# A helical minibinder against the sulfur carrier protein ThiS

The starting design is an 84-residue, three-helix minibinder that sits across the strands and C-terminal tail of ThiS, a sulfur carrier protein from Bacteroidota. All structures here are predicted, and outcomes come from comparing computed interfaces, not from measurement.

Target: MKIILNNREEVFEQDKITVNQLLELKSFSFKMLVIKLNGQLIKKTDYDTTFVQDGDDLMVLHLISGG

Starting design: QNPYSAAQIEEELEKLAGYPPEVRMFVRIQLNMAGLMSLMGDFFRMKRRGELTDEDERYYRRLQMVQFRYIRRLVRRYRRLLAQ

Computed backbone of the complex, before any changes:
Amino acid sequence: MKIILNNREEVFEQDKITVNQLLELKSFSFKMLVIKLNGQLIKKTDYDTTFVQDGDDLMVLHLISGG
Amino acid sequence: QNPYSAAQIEEELEKLAGYPPEVRMFVRIQLNMAGLMSLMGDFFRMKRRGELTDEDERYYRRLQMVQFRYIRRLVRRYRRLLAQ
């Protein structure tokens, strides 16, 4: 699939994965995230049941970072 | 509109590398404030609609508090830069 991730185009081998699977693939290990899929906030309790697929716009925000 | 992640904020600040430290800190504060405002807007919309479990509500209130404390630290540093 091809998506927009944090305002940049990204290509994944998979056609459809959960938000949690995407976090694992990208090694996003931050404790405190805000995730928006196509402009909608995705609740943390929904990360395992929310799918990302071709053409999606995903924003993974970690609010406190050293860079 | 989506706010900037911490990494995107650093990218924007790199465009300002030639600017004074206080200008770059002011921009950092504004970008982080936009993120907090976006989070709060989404949170209150979902809360008003009854869409948050108790667990979700605690999680997002903690995020708001952590982000607010971070911005407060940036503001204190900004004031120190202005005093130099």

The binder's N-terminal loop and helix 1 meet target Asn6, Arg8, Met59, Leu61 and His62. Helix 2 crosses target Val34, Lys36 and Leu41, while helix 3 runs from target Lys43–Thr45 past Met32 to the tail. Replacements are always in the binder, and each variant is compared with its parent, the best design so far.

## Helix 3 and the target's Lys43–Thr45 patch

The variant p.Glu55Arg/p.Asp56Phe is predicted to bind more weakly. In the parent, both helix 3 acids touch target Thr45, and binder Asp56 also hydrogen-bonds to it and pairs with target Lys43. The variant cannot be placed reliably, so the cost of removing acids beside a basic patch is only an inference.

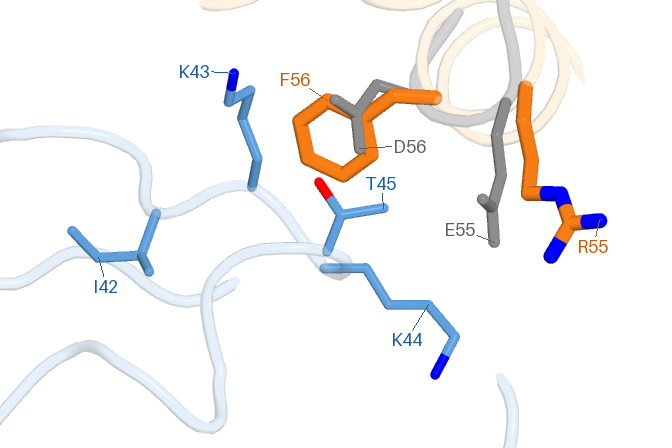
The p.Glu55Arg/p.Asp56Phe variant is overlaid on the parent's pose near target Lys43–Thr45, with old side chains gray, new ones orange and target residues blue. Dashes in these pictures mark polar contacts in a single prediction; some don't hold up in repeat predictions, and the text doesn't count them.

Next, p.Ala6Val/p.Leu63Val is predicted to be neutral, and the parent stays. In helix 1, Val6 makes a backbone hydrogen bond with target His62, and binder Val63 still rests on target Met32. The salt bridges from binder Glu11 to target Arg8 and binder Asp56 to target Lys43 disappear, so gains and losses may cancel.

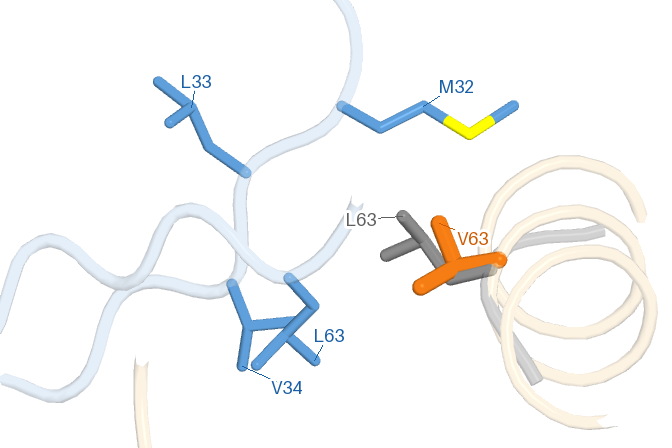
The p.Leu63Val replacement is shown with target Met32, Val34 and Leu63.

The calculation disfavors p.Glu51Asp/p.Asp56Glu/p.Val66Tyr. In the parent, the loop backbone at Glu51 hydrogen-bonds to target Lys43, and Val66 touches target Ile64. Lengthening binder Asp56 might spoil its polar contacts despite preserving charge, but with no dependable pose the cause remains open.

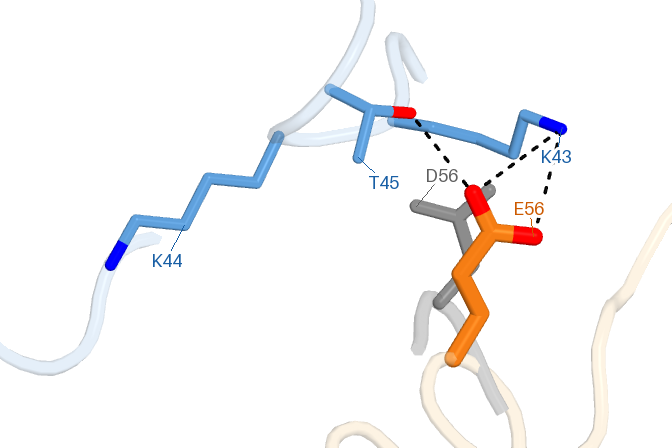
The p.Asp56Glu replacement appears beside target Lys43, Lys44 and Thr45.

## The N-terminal segment and the middle of helix 3

With p.Ser5Ala/p.Ala6Asn/p.Leu63Ala, predicted affinity increases, and this becomes the parent. The pose shifts, taking binder residue 5 from target Leu61 to His62 and bringing binder Tyr59 against target Met32. The new Asn6 and Ala63 only graze the target, and binder Asp56 loses its salt bridge. The benefit may come from the overall reseating, since no individual contact explains it.

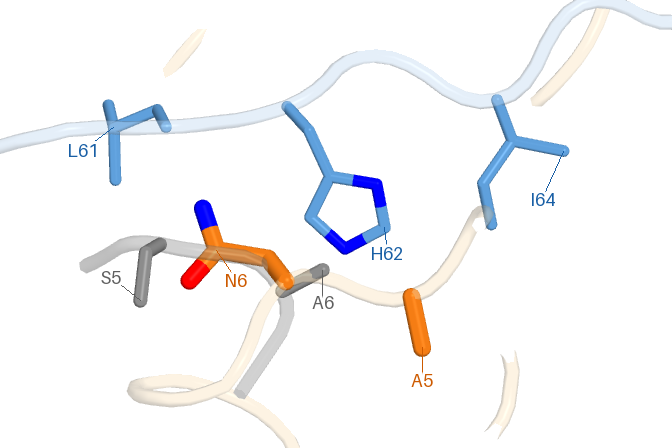
The p.Ser5Ala/p.Ala6Asn replacements are shown near target Leu61, His62 and Ile64, with the old binder overlaid on the new pose.

The combination p.Tyr4Ile/p.Asn6Arg/p.Asp42Gln is predicted to be strongly deleterious. The parent's Tyr4 and Asn6 make little contact, whereas its Asp42, in helix 2, pairs with target Lys36 and touches Leu41. Neutralizing that acid is a plausible cause, though there is no trustworthy pose to confirm it.

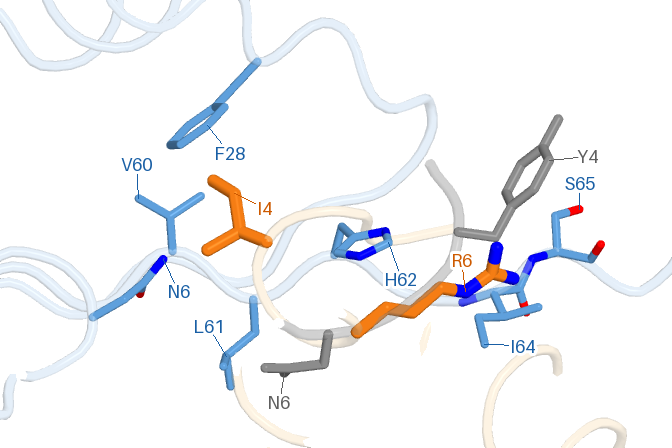
The p.Tyr4Ile/p.Asn6Arg replacements are overlaid on the parent's pose near target Leu61, His62 and Ile64.

For p.Gln8Arg/p.Tyr59Phe, predicted affinity decreases sharply. In the parent, Gln8 lies against target Asn6 and Met59, while Tyr59 sits between target Met32 and Lys44 and hydrogen-bonds to the Leu33 backbone. Phenylalanine lacks the hydroxyl for that bond, and arginine adds bulk and charge to helix 1. Either could matter, as the variant's placement is uncertain.

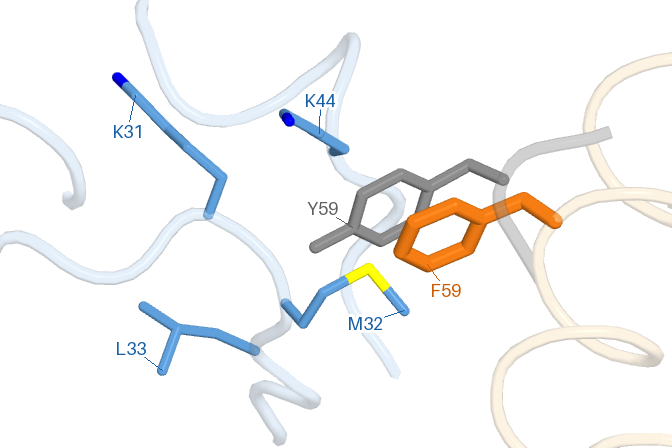
The p.Tyr59Phe replacement is drawn with target Met32, Leu33 and Lys44.

The pair p.Glu55Arg/p.Ala63Ile is predicted to be neutral and is not kept. Binder residue 55 lets go of target Thr45, while Ile63 reaches target Met32, Val34 and Leu63. Either these effects offset each other or neither matters much. Since Arg55 is tolerated here, suspicion in the first variant falls more on Phe56.

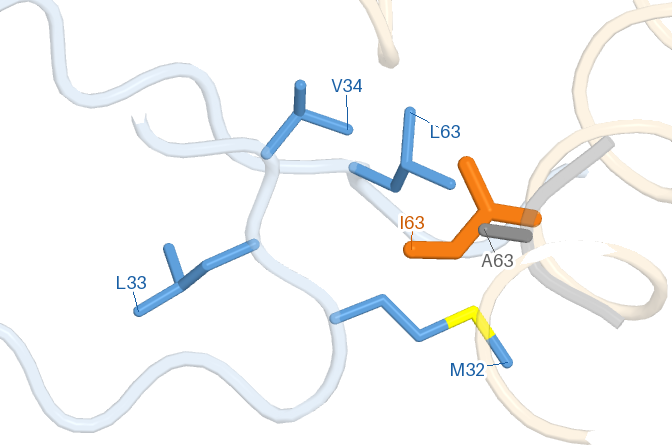
The p.Ala63Ile replacement is shown beside target Met32, Val34 and Leu63.

The variant p.Pro3Met/p.Tyr60Leu is predicted to bind more tightly and is carried forward. Where binder Pro3 has no stable contact, the longer, flexible Met3 reaches apolar target Met59 and Leu61. Binder Leu60 keeps target Leu41 but gives up the tyrosine's contact with Lys43 and its hydrogen bonds to the target backbone. New hydrophobic packing may outweigh those losses, although neither replacement is tested alone.

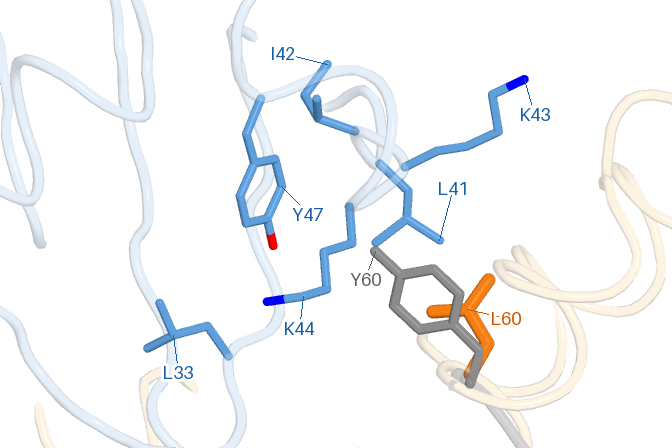
The p.Tyr60Leu replacement appears with target Leu41, Ile42, Lys43 and Lys44.

## Charged and apolar contacts along the helices

The calculation strongly disfavors p.Glu11Gln/p.Met46Lys. Binder residue 11 trades its salt bridge with target Arg8 for a hydrogen bond to target Asn7. In helix 2, Lys46 still touches target Leu41 and Lys43, but puts a positive charge beside an apolar residue and another lysine. Both charge changes could contribute.

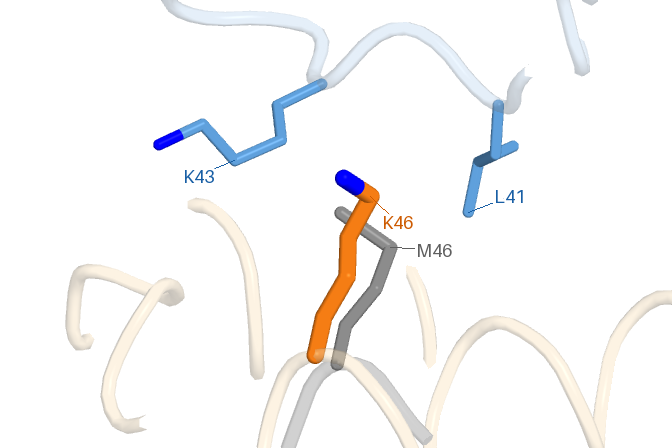
The p.Met46Lys replacement is shown with target Leu41 and Lys43.

With p.Leu39Asn/p.Arg62Met, the design is predicted to bind much more weakly. Binder Leu39 covers target Val34, whereas Asn39 hydrogen-bonds to target Lys36 instead. Binder Met62 retains contact with target Met32 and removes a positive charge near target Lys31, which looks harmless. Lost hydrophobic packing from helix 2 is therefore the likelier explanation.

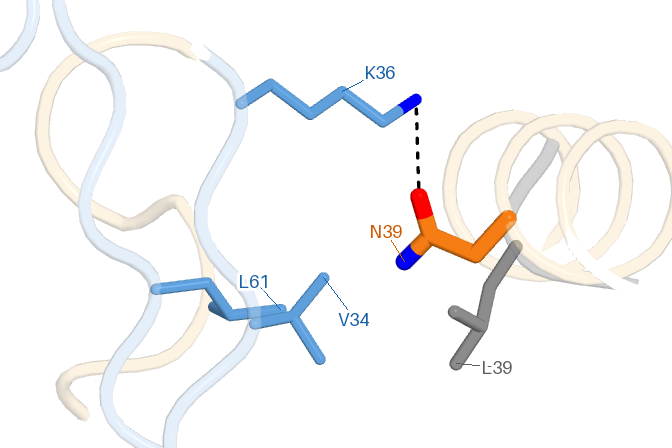
The p.Leu39Asn replacement is drawn among target Val34, Lys36 and Leu61.

The pair p.Tyr59Phe/p.Gln67Asn is predicted to be highly deleterious. Binder Phe59 stays against target Met32 and Lys44 but makes no hydrogen bond to the Leu33 backbone, and the shorter binder Asn67 no longer reaches target Leu63. Both Phe59 variants fare badly, which suggests that the hydroxyl matters, although neither isolates it.

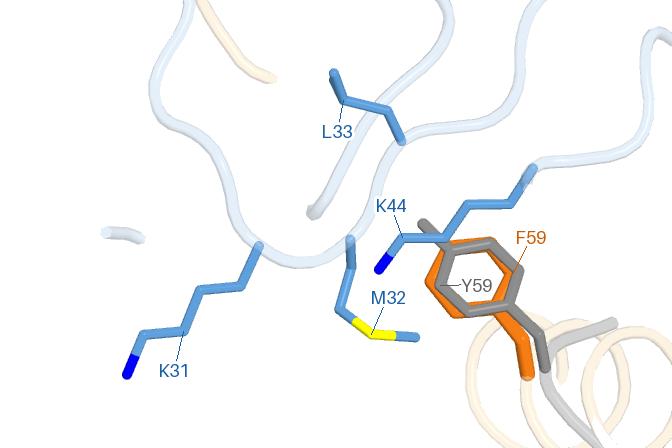
The p.Tyr59Phe replacement appears near target Lys31, Met32, Leu33 and Lys44.

For p.Met46Val/p.Val66Tyr, predicted affinity decreases. Binder Val46 keeps target Leu41 but loses Lys43, while binder Tyr66 adds target Met32 to its contacts with the tail. Valine's shorter reach and poorer helix propensity may be responsible, but Tyr66 also occurs in an earlier disfavored variant.

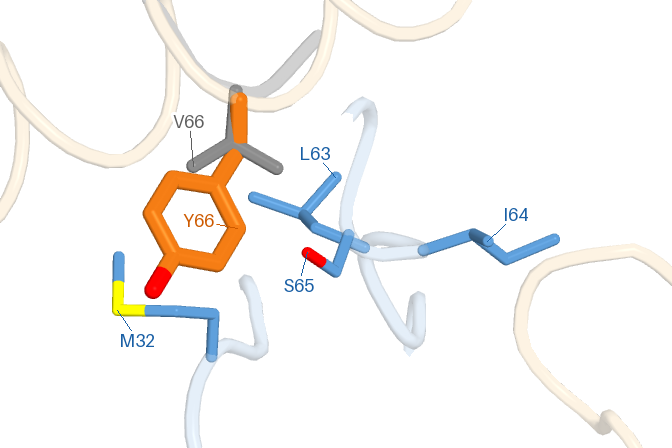
The p.Val66Tyr replacement is shown with target Met32, Leu63 and Ser65.

## Around target Leu61

The variant p.Ala5Pro/p.Leu52Ala is strongly disfavored by the calculation. Binder Pro5 gains packing against target Asn6, Met59 and Leu61, while shortening Leu52, in the loop before helix 3, nearly removes its contact with target Lys43. That loss or proline's backbone restriction may outweigh the added packing.

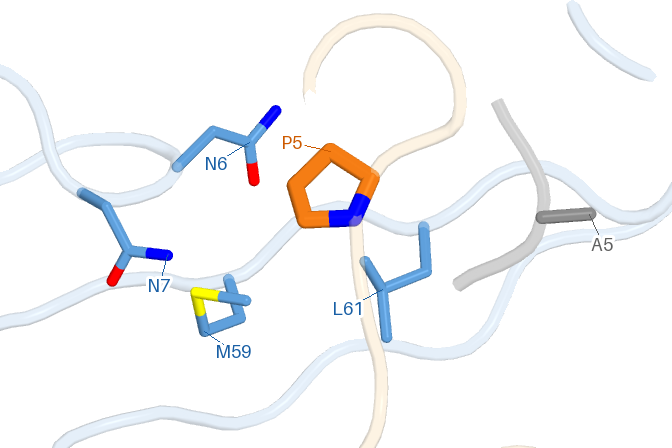
The p.Ala5Pro replacement is shown near target Asn6, Met59 and Leu61, with the old binder overlaid on the new pose.

The variant p.Asn32Glu/p.Gly35Asn is strongly favored by the calculation and becomes the parent. In helix 2, Asn35 puts a side chain against target Leu61 where glycine offers none, while binder residue 32 has no stable contact before or after. Filling a gap and removing a helical glycine could both help, but this contact hardly explains so large a gain, and Glu32 may contribute indirectly.

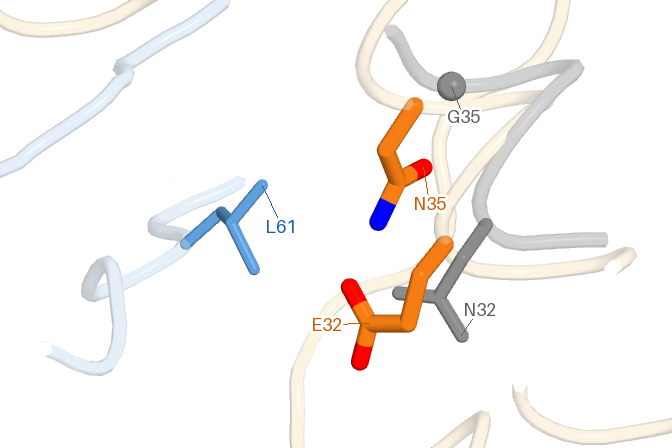
The p.Asn32Glu/p.Gly35Asn replacements are drawn with target Leu61.

With p.Ala5Val/p.Ala63Trp/p.Arg73Lys, predicted affinity decreases greatly. The pose shifts, and binder Val5 moves to target His62 and Ile64 while binder Met3 loses target Val34, Lys36 and Met59. In helix 3, Trp63 lies on target Met32 and Val34, and Lys73 loses the arginine's glancing contact with the tail. The larger side chains may favor a seating that sacrifices the Met3 packing.

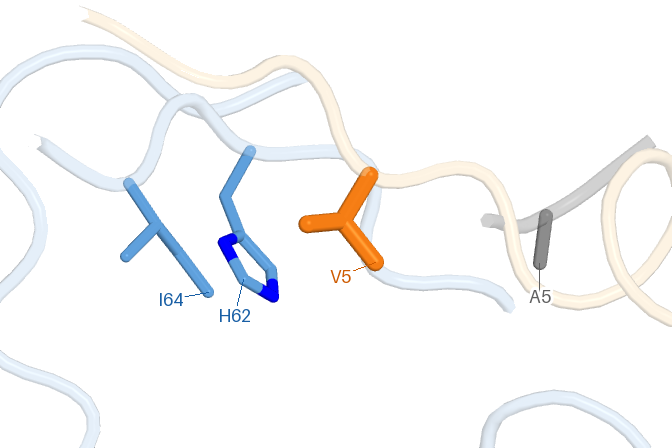
The p.Ala5Val replacement appears beside target His62 and Ile64, with the old binder overlaid on the new pose.

## The salt bridges and the target's tail

The pair p.Glu11Pro/p.Asp42Arg is predicted to bind far more weakly. It removes the acids that pair with target Arg8 and Lys36, and no reliable pose emerges. Proline probably disturbs helix 1, and arginine would be expected to repel target Lys36.

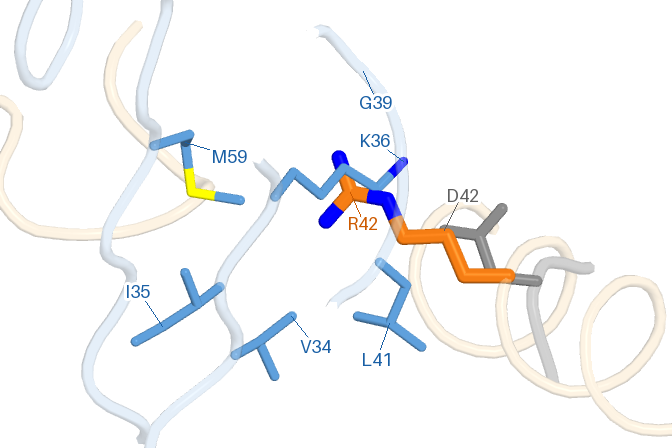
The p.Asp42Arg replacement is overlaid on the parent's pose near target Val34, Lys36 and Leu41.

The combination p.Glu51Gln/p.Ala63Val/p.Tyr70Lys is predicted to be strongly deleterious. Binder Gln51 preserves the backbone hydrogen bond to target Lys43, and Val63 adds packing, but Lys70 loses the tyrosine's contact with target Ile64. Binder Asn35 and Gln67 also leave target Leu61 and Leu63, respectively. Exchanging an aromatic ring for a charge beside the apolar tail is a plausible cause.

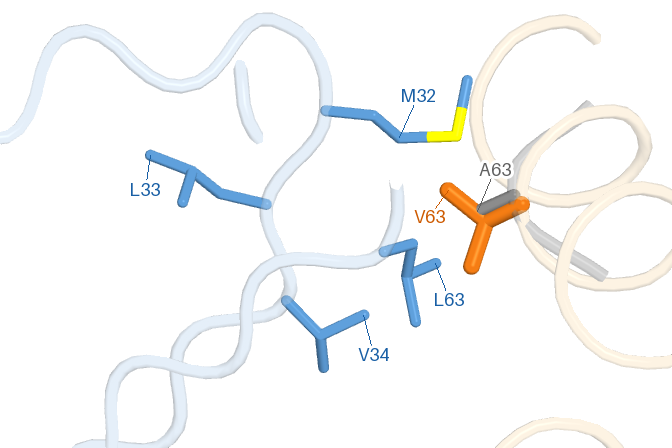
The p.Ala63Val replacement is shown with target Met32, Val34 and Leu63.

## The interface as a whole

The best design carries p.Pro3Met/p.Ser5Ala/p.Ala6Asn/p.Asn32Glu/p.Gly35Asn/p.Tyr60Leu/p.Leu63Ala. It is predicted to bind much more tightly than the starting design, with a confidently modelled interface.

Final design: QNMYANAQIEEELEKLAGYPPEVRMFVRIQLEMANLMSLMGDFFRMKRRGELTDEDERYLRRAQMVQFRYIRRLVRRYRRLLAQ

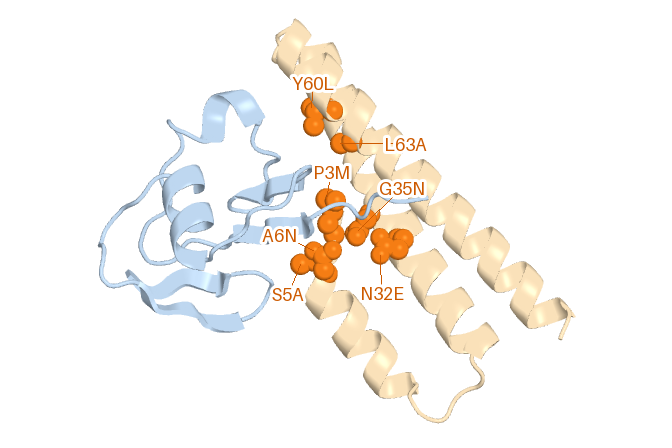
The final complex is shown with the target pale blue, the binder pale orange and side chains that differ from the start as orange spheres.

The predictions favor a binder that covers the target's exposed apolar residues and complements the basic ones around them, though every assignment is inferred from grouped replacements. Binder Met3, Leu39, Met46 and Leu60 supply hydrophobic side chains for target Val34, Leu41 and Met59. Binder Asn35, favored together with Glu32, covers target Leu61, and binder Gln67 and Tyr70 have the reach to meet the tail.

For polar contacts, the calculations favor acids at binder positions 42 and 56, facing target Lys36 and Lys43–Thr45. An acid at 11, opposite target Arg8, probably helps too, although one neutral variant loses that bridge. Tyrosine suits binder position 59 because it both packs and hydrogen-bonds to the target backbone.

The predictions disfavor variants that put positive charge at binder positions 42, 46 or 70, make 39 polar, shorten 52 or 67, or remove the Tyr59 hydroxyl. Alanine suffices at binder positions 5 and 63, where variants with extra packing bring no predicted gain.